Engineer: The surface our binder covers is a largely helical face of MobC, a plasmid mobilization relaxosome protein from Campylobacter. The binder is a 65-residue minibinder.

The target sequence, possibly one domain of the protein, is: MKYRKFPHKVSVRLSDSEKEKLELNASLSDLKVSAYIRHIILNTKPPTHKFDKTMAVQVAKIGNNLNQIAKHANTHKTIDGIVLKQILDINKKLDDLISQKLIQEVKHVSKIL

The starting design is: SVREEYLRVMRTSGDPLERLLAPARFLIEVVEAGDPDDEENQRLLANLQSIERSVLALIRFQAAQ

Computed backbone of the complex, before any changes:
Amino acid sequence: MKYRKFPHKVSVRLSDSEKEKLELNASLSDLKVSAYIRHIILNTKPPTHKFDKTMAVQVAKIGNNLNQIAKHANTHKTIDGIVLKQILDINKKLDDLISQKLIQEVKHVSKIL
Amino acid sequence: SVREEYLRVMRTSGDPLERLLAPARFLIEVVEAGDPDDEENQRLLANLQSIERSVLALIRFQAAQ
């Protein structure tokens, strides 16, 4: 029975800039590339789950709608008679966006597993 | 002030979440200055506070990890 300290192998293709950065960082760390990669794996958190581009656009659209109401209030020192309907609609759109985000997160985890 | 923070954020920030939170807080202040016995103002305030809570939840979600 053959014992290996690192029995699992992963292959990855790198761009020229990724390769250069990997080799430089390993060298600056006084580590072989493989040891540097293992160190990074153990000591780096996974990337944060950020808004994707589509979600960011939707947030910006909701924010613009709310800002139009705020600009009017700032200029005229009043809130007009349709603002309640507008705020209810904005609240609904934001709730829907939050629901989409949670569903997208669950789908992402399921595909990885 | 809340108004001054709103104006600063809308002038200087490119962050969609900040640009949603600041006008929400400013509008809460505006509605709070109005008639507290007016049913429409009560509903406005409740919904604006819900919007603020939702935005804060999104900010915390983005910052997680």

Analyst: Three binder helices meet that face. Every structure and binding effect we discuss is predicted by computation, not measured in a laboratory. Each trial mutates the best design so far, the baseline, and is compared with it.

Engineer: What's the predicted effect of Y6W/R43I on binding?

Analyst: Strongly positive. In binder helix 1, W6 keeps tyrosine's hydrogen bond to target N67 and contact with A70, and trades a bond to the K71 backbone for packing against K71 and N74. In helix 3, I43 touches target L84 as arginine does. A broader ring and a nonpolar partner for leucine could each help, but neither is isolated. Both enter the baseline.

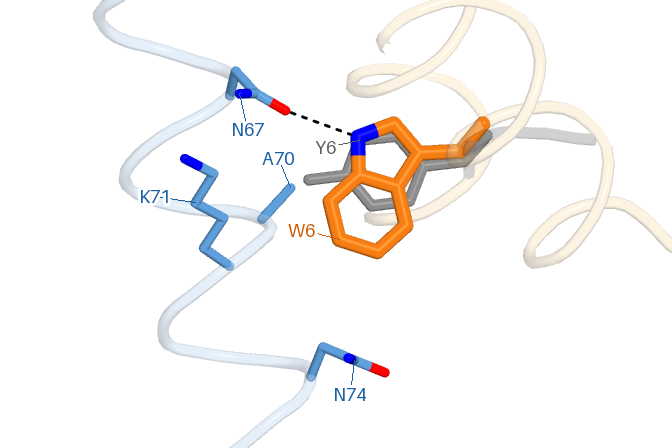
Y6W beside target N67, A70, K71 and N74, with the old side chain gray, the new one orange and target residues blue. Throughout, dashed lines are the polar contacts of just the one model drawn; a bond that most other predictions lack is treated as absent in the text.

Engineer: Is L48S expected to bind less well than the baseline?

Analyst: Yes, far less well. L48 in binder helix 3 rests against target I87, and with serine no reliable bound arrangement emerges. A small polar group probably cannot replace that hydrophobic contact. Leucine stays.

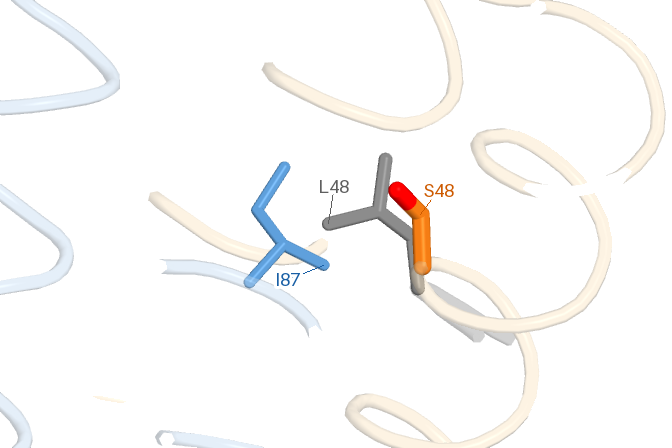
L48S beside target I87.

Engineer: How does L44V fare in the predictions?

Analyst: Far worse. L44 in binder helix 3 spans target I79, L84 and I87, while valine reaches only L84. Both are nonpolar, so reach and shape seem to matter. The baseline keeps L44.

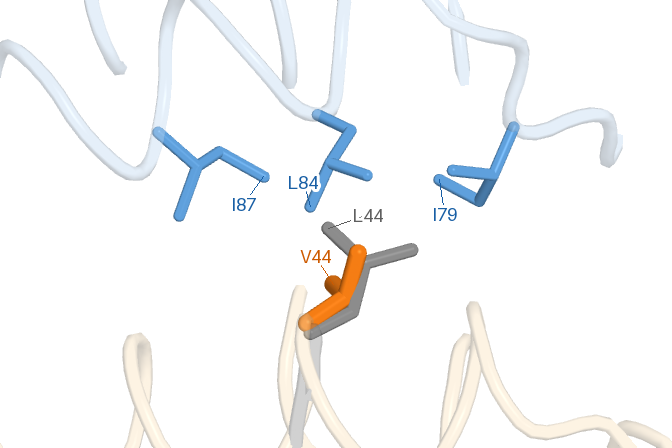
L44V beside target I79, L84 and I87.

Engineer: Does E40D/L44V hurt predicted binding?

Analyst: Yes, badly, so neither is kept. In binder helix 3, the shorter D40 still touches target L84. Binder V44 now reaches target I79 and L84, and binder V31 also meets I79. Both valine variants lose position 44's contact with target I87, a plausible shared cause.

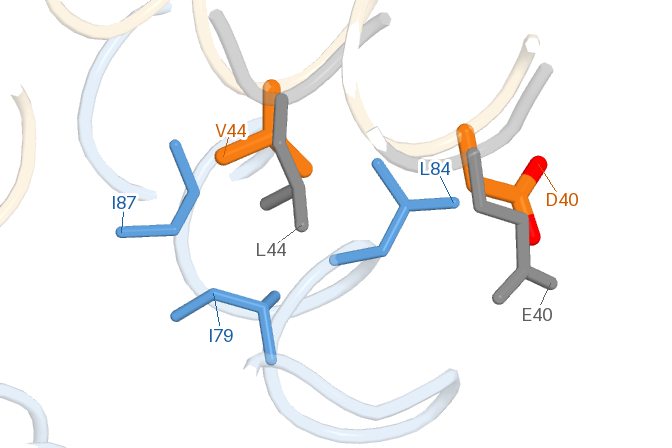
E40D/L44V beside target I79, L84 and I87.

Engineer: Pick the word for modelled binding with R19M/L27I: stronger or weaker?

Analyst: Neither; about equal. Both sit in binder helix 2. Position 19 only grazes the target around G63, before and after. I27 retains leucine's contacts with target L66, I69 and A70 and adds I79, suggesting that a similar hydrophobic side chain serves. The baseline stands.

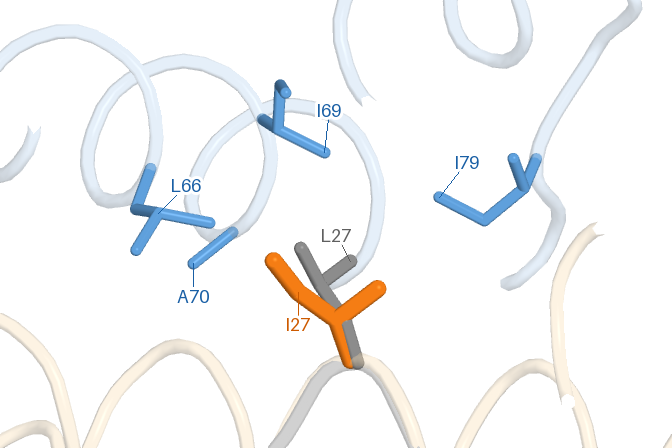
L27I beside target L66, I69, A70 and I79, with the old binder overlaid on the new pose.

Engineer: What's the computed effect of E40Y?

Analyst: Neutral. Tyrosine keeps glutamate's contact with target L84, adds G81, and hydrogen-bonds to the backbone of D80, G81 and L84. Those bonds may merely replace bonds to water. E40 stays.

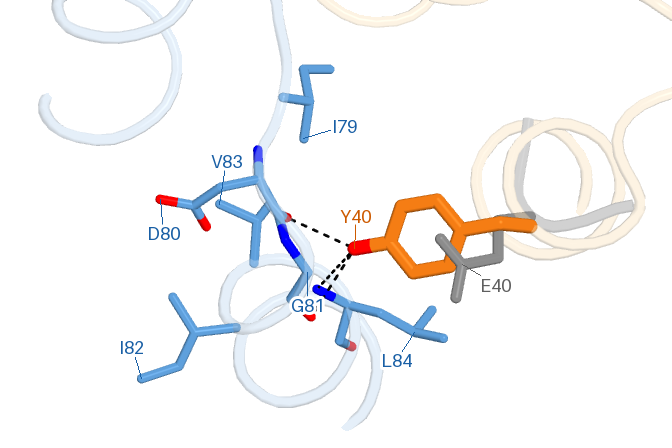
E40Y beside the target stretch from I79 to L84.

Engineer: Is A24L/L27G predicted to bind less well than the baseline?

Analyst: Yes, far less well, with no dependable pose. In binder helix 2, A24 only brushes target L66, while L27 covers L66, I69 and A70. Glycine removes that side chain and may loosen the helix, and leucine at 24 may crowd it. Both are dropped.

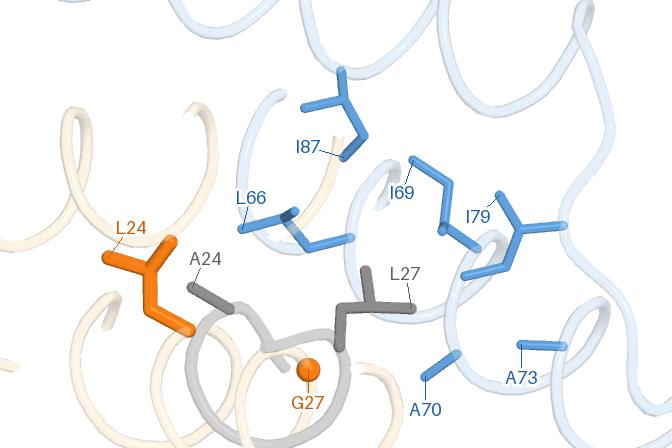
A24L/L27G near target L66, I69 and A70.

Engineer: How does L20Y/L48V fare against the baseline?

Analyst: Much worse in the predictions, and its placement is uncertain. L20 in binder helix 2 nestles among target I62, G63, L66 and L94, where tyrosine may be too bulky. Binder V48 may fall short of target I87. Either could be responsible, and neither is kept.

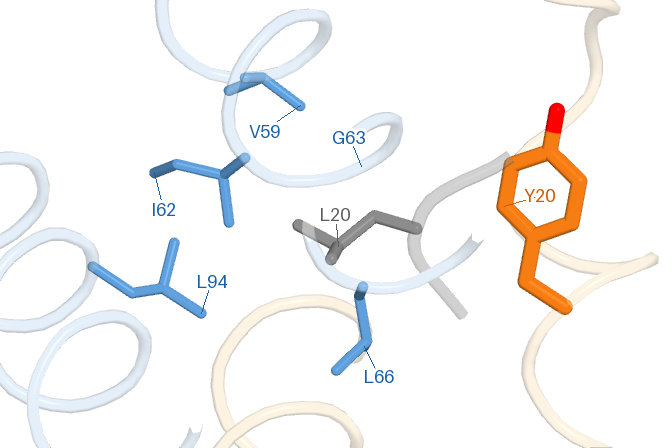
L20Y overlaid on the earlier pose, near target I62, G63, L66 and L94.

Engineer: Does R3S/P23T hurt modelled binding?

Analyst: Yes, severely, leaving no convincing complex. R3 in binder helix 1 hydrogen-bonds to target N74, which serine probably cannot reach. P23 in binder helix 2 lies against target L66 and N67, a fit threonine may disturb. The effects can't be separated, and the baseline holds.

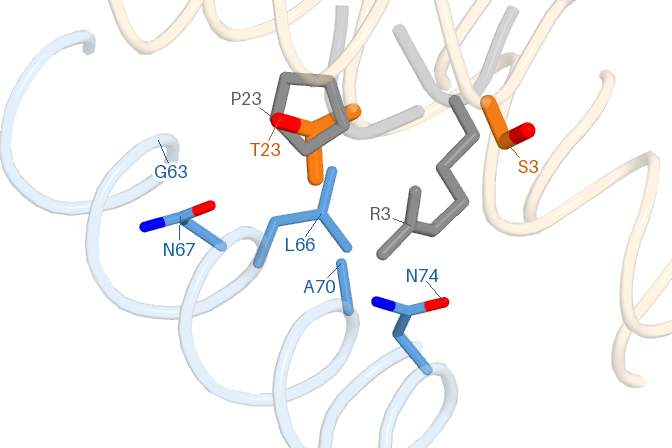
R3S/P23T near target L66, N67 and N74.

Engineer: Is predicted binding stronger or weaker with F61R?

Analyst: Neither; about equal. Late in binder helix 3, F61 leans on target K101 and E105. Arginine instead forms a salt bridge with E105, while binder L58 and Q62 lose target F51 and K50, respectively. Gains and losses may cancel. F61 stays.

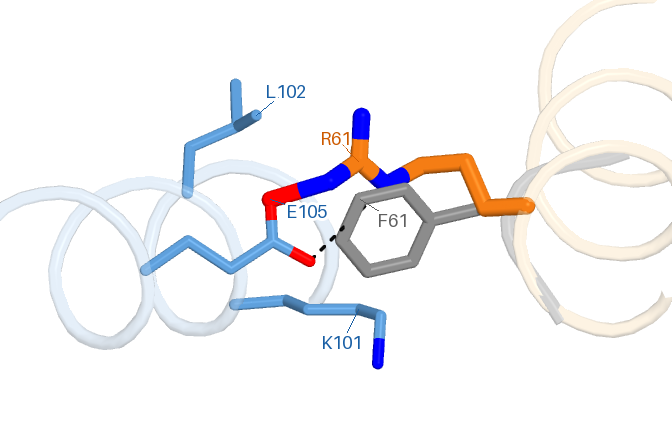
F61R beside target K101, L102 and E105.

Engineer: What's the expected effect of L58Y on binding?

Analyst: Neutral. In binder helix 3, tyrosine keeps leucine's contact with target I98 and swaps F51 for M55. Binder L17 also loses target F51. The site seems to accommodate a ring without rewarding it, so L58 remains.

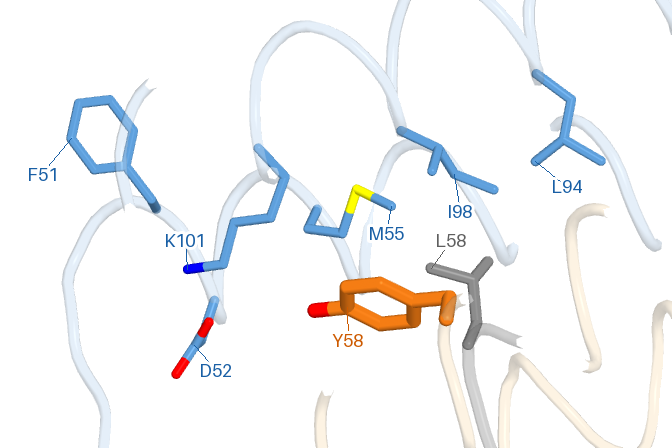
L58Y near target F51, M55 and I98.

Engineer: Is Q62R computed to bind less well than the baseline?

Analyst: No, it is predicted to bind better. Near the end of binder helix 3, glutamine touches target K50 and F51, and arginine only F51. Elsewhere, binder L17 and L20 gain target V59, binder F61 moves from target K101 and E105 to K50, and binder L58 loses target F51. The binder may seat differently, but the contacts don't clearly explain the gain. R62 joins W6 and I43 in the baseline.

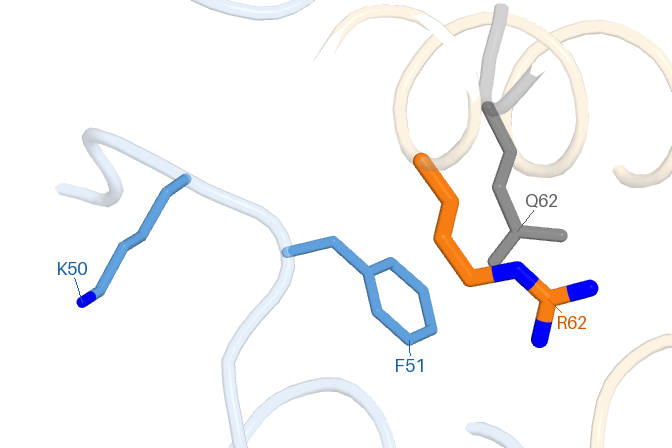
Q62R beside target K50 and F51.

Engineer: How does L27R/I43W fare in the modelling?

Analyst: Far worse, with no trustworthy pose. Arginine would bring a charge where binder L27 meets nonpolar target L66, I69 and A70, which is probably costly. Tryptophan could also be too large where binder I43 meets target L84. Neither carries forward.

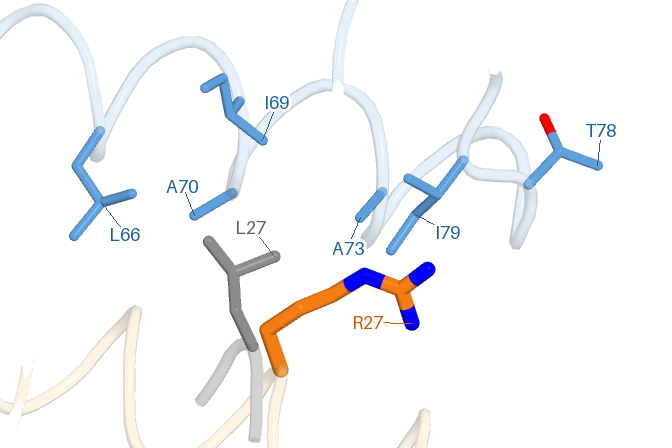
L27R overlaid on the earlier pose, near target L66, I69 and A70.

Engineer: Does R3A/L58A hurt predicted binding?

Analyst: Yes, greatly. The binder loses R3's hydrogen bond to target N74 and L58's packing against target I98, and neither alanine makes a consistent contact. Binder L17 and R62 also lose target F51, and binder F61 loses target K50. Either truncation could drive the result, and both are dropped.

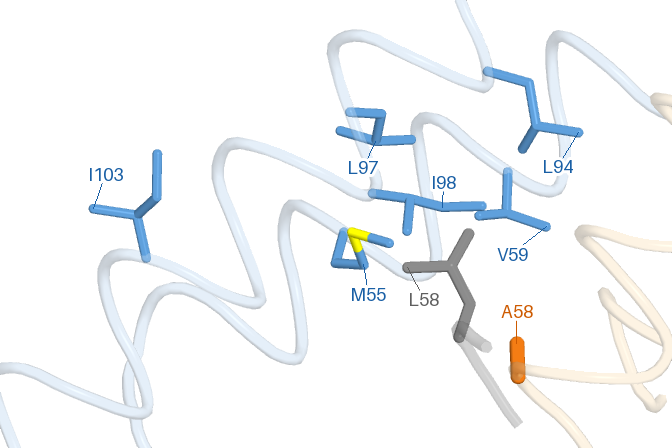
L58A near target M55, L94 and I98.

Engineer: Which describes computed binding for I51R/R60N: stronger or weaker?

Analyst: Much weaker, with no well-defined complex. In binder helix 3, I51 sits against target I90, N91 and L94, whereas R60 has no lasting target contact. Burying a charge at 51 is the likelier problem, though asparagine could weaken the helix. The baseline is unchanged.

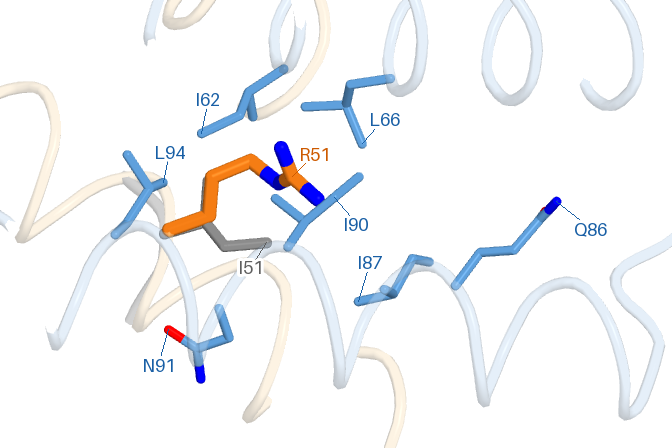
I51R overlaid on the earlier pose, near target I90, N91 and L94.

Engineer: What's the predicted effect of W6Y/A24V?

Analyst: Neutral. Binder Y6 keeps target N67 and A70, exchanging tryptophan's packing against K71 and N74 for the K71 backbone bond. Binder V24 presses against target L66, which alanine only skims. Valine may offset the loss of tryptophan, or R43I may account for much of the earlier gain. W6 and A24 stay.

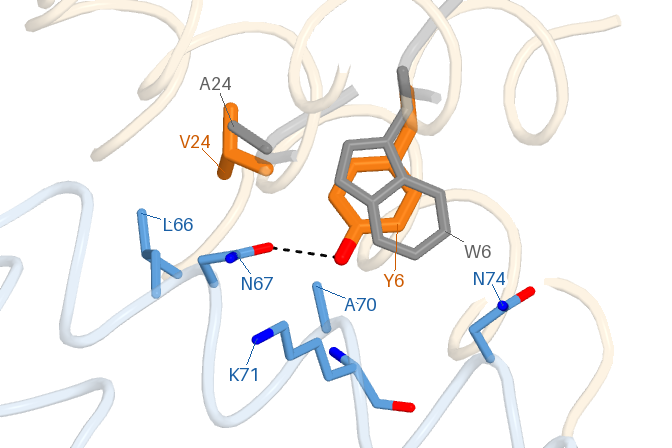
W6Y/A24V beside target L66, N67, A70, K71 and N74.

Engineer: Is S50H expected to bind less well than the baseline?

Analyst: No, about as well. In binder helix 3, histidine replaces serine's hydrogen bond to target N91 with packing against it, and binder N47 loses target L88. Serine's bond appears replaceable, but S50 stays.

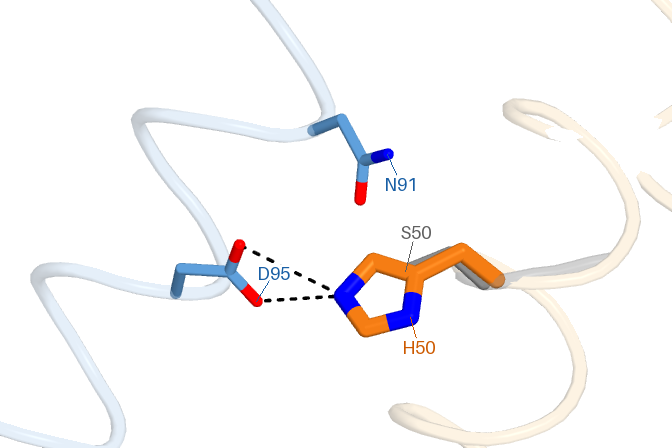
S50H beside target N91 and D95.

Engineer: How does S54Y fare in the predictions?

Analyst: About equally. S54 in binder helix 3 touches only target L94. Tyrosine adds target D95, I98 and S110, with a hydrogen bond to D95. The contacts don't explain why that larger footprint brings no gain. The baseline keeps serine.

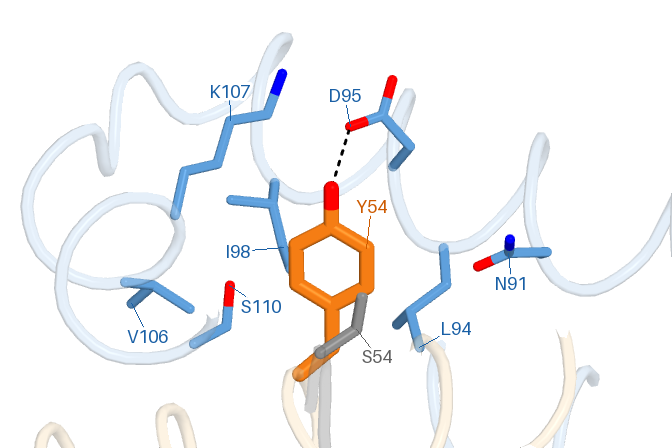
S54Y near target L94, D95, I98 and S110.

Engineer: Does W6I hurt modelled binding?

Analyst: Yes, sharply, and the binder has no reliable placement. Isoleucine cannot make tryptophan's hydrogen bond to target N67 and has no flat ring to lay over A70, K71 and N74. Since tyrosine also serves here, the ring, the bond or both probably matter. W6 stays.

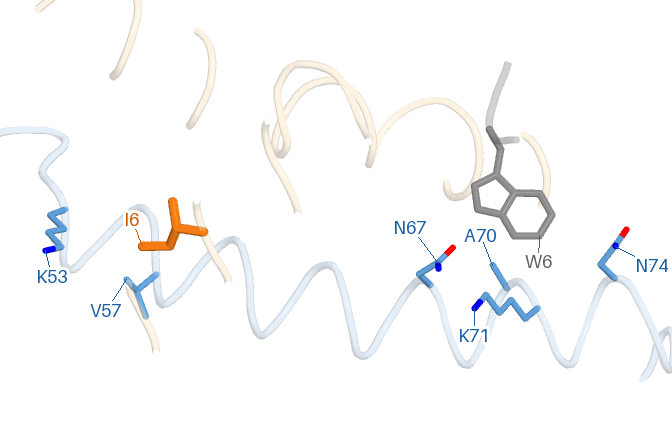
W6I overlaid on the earlier pose, near target N67, A70, K71 and N74.

Engineer: Which design comes out best overall?

Analyst: The one carrying Y6W/R43I/Q62R, which has a confidently modelled interface and is predicted to bind far better than the start.

Its sequence is: SVREEWLRVMRTSGDPLERLLAPARFLIEVVEAGDPDDEENQILLANLQSIERSVLALIRFRAAQ

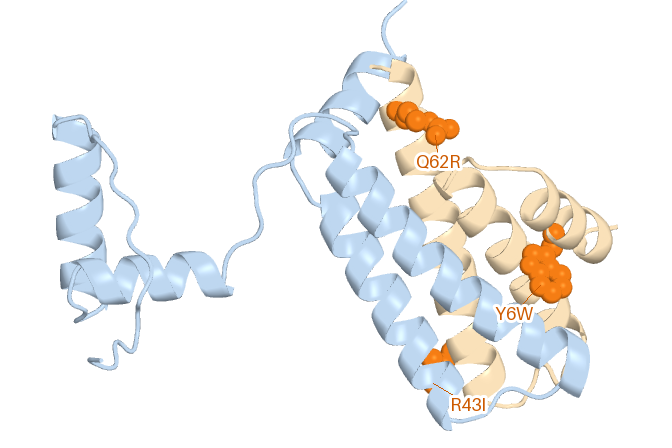
The final complex, with the target pale blue, the binder pale orange and the Y6W/R43I/Q62R side chains as orange spheres.

Engineer: What does this target want from a binder?

Analyst: The predictions favor a well-fitted hydrophobic center. Single mutations make the clearest case for leucines at binder 44 and 48, both reaching target I87, and for a hydrogen-bonding aromatic at binder 6, facing target N67. They also favor arginine over glutamine at binder 62, beside target F51.

Paired mutations suggest, less firmly, keeping aliphatic side chains at binder 20, 27 and 51 against the target's L66, I69, I90 and L94. The same caution applies to binder I43, R3, P23 and a sizeable side chain at 58.

The predictions argue against shrinking these side chains or putting charge into the nonpolar center. Extra hydrogen bonds or a salt bridge from binder 40, 54 or 61 are tolerated but bring no clear predicted gain, so preserving the central fit comes first.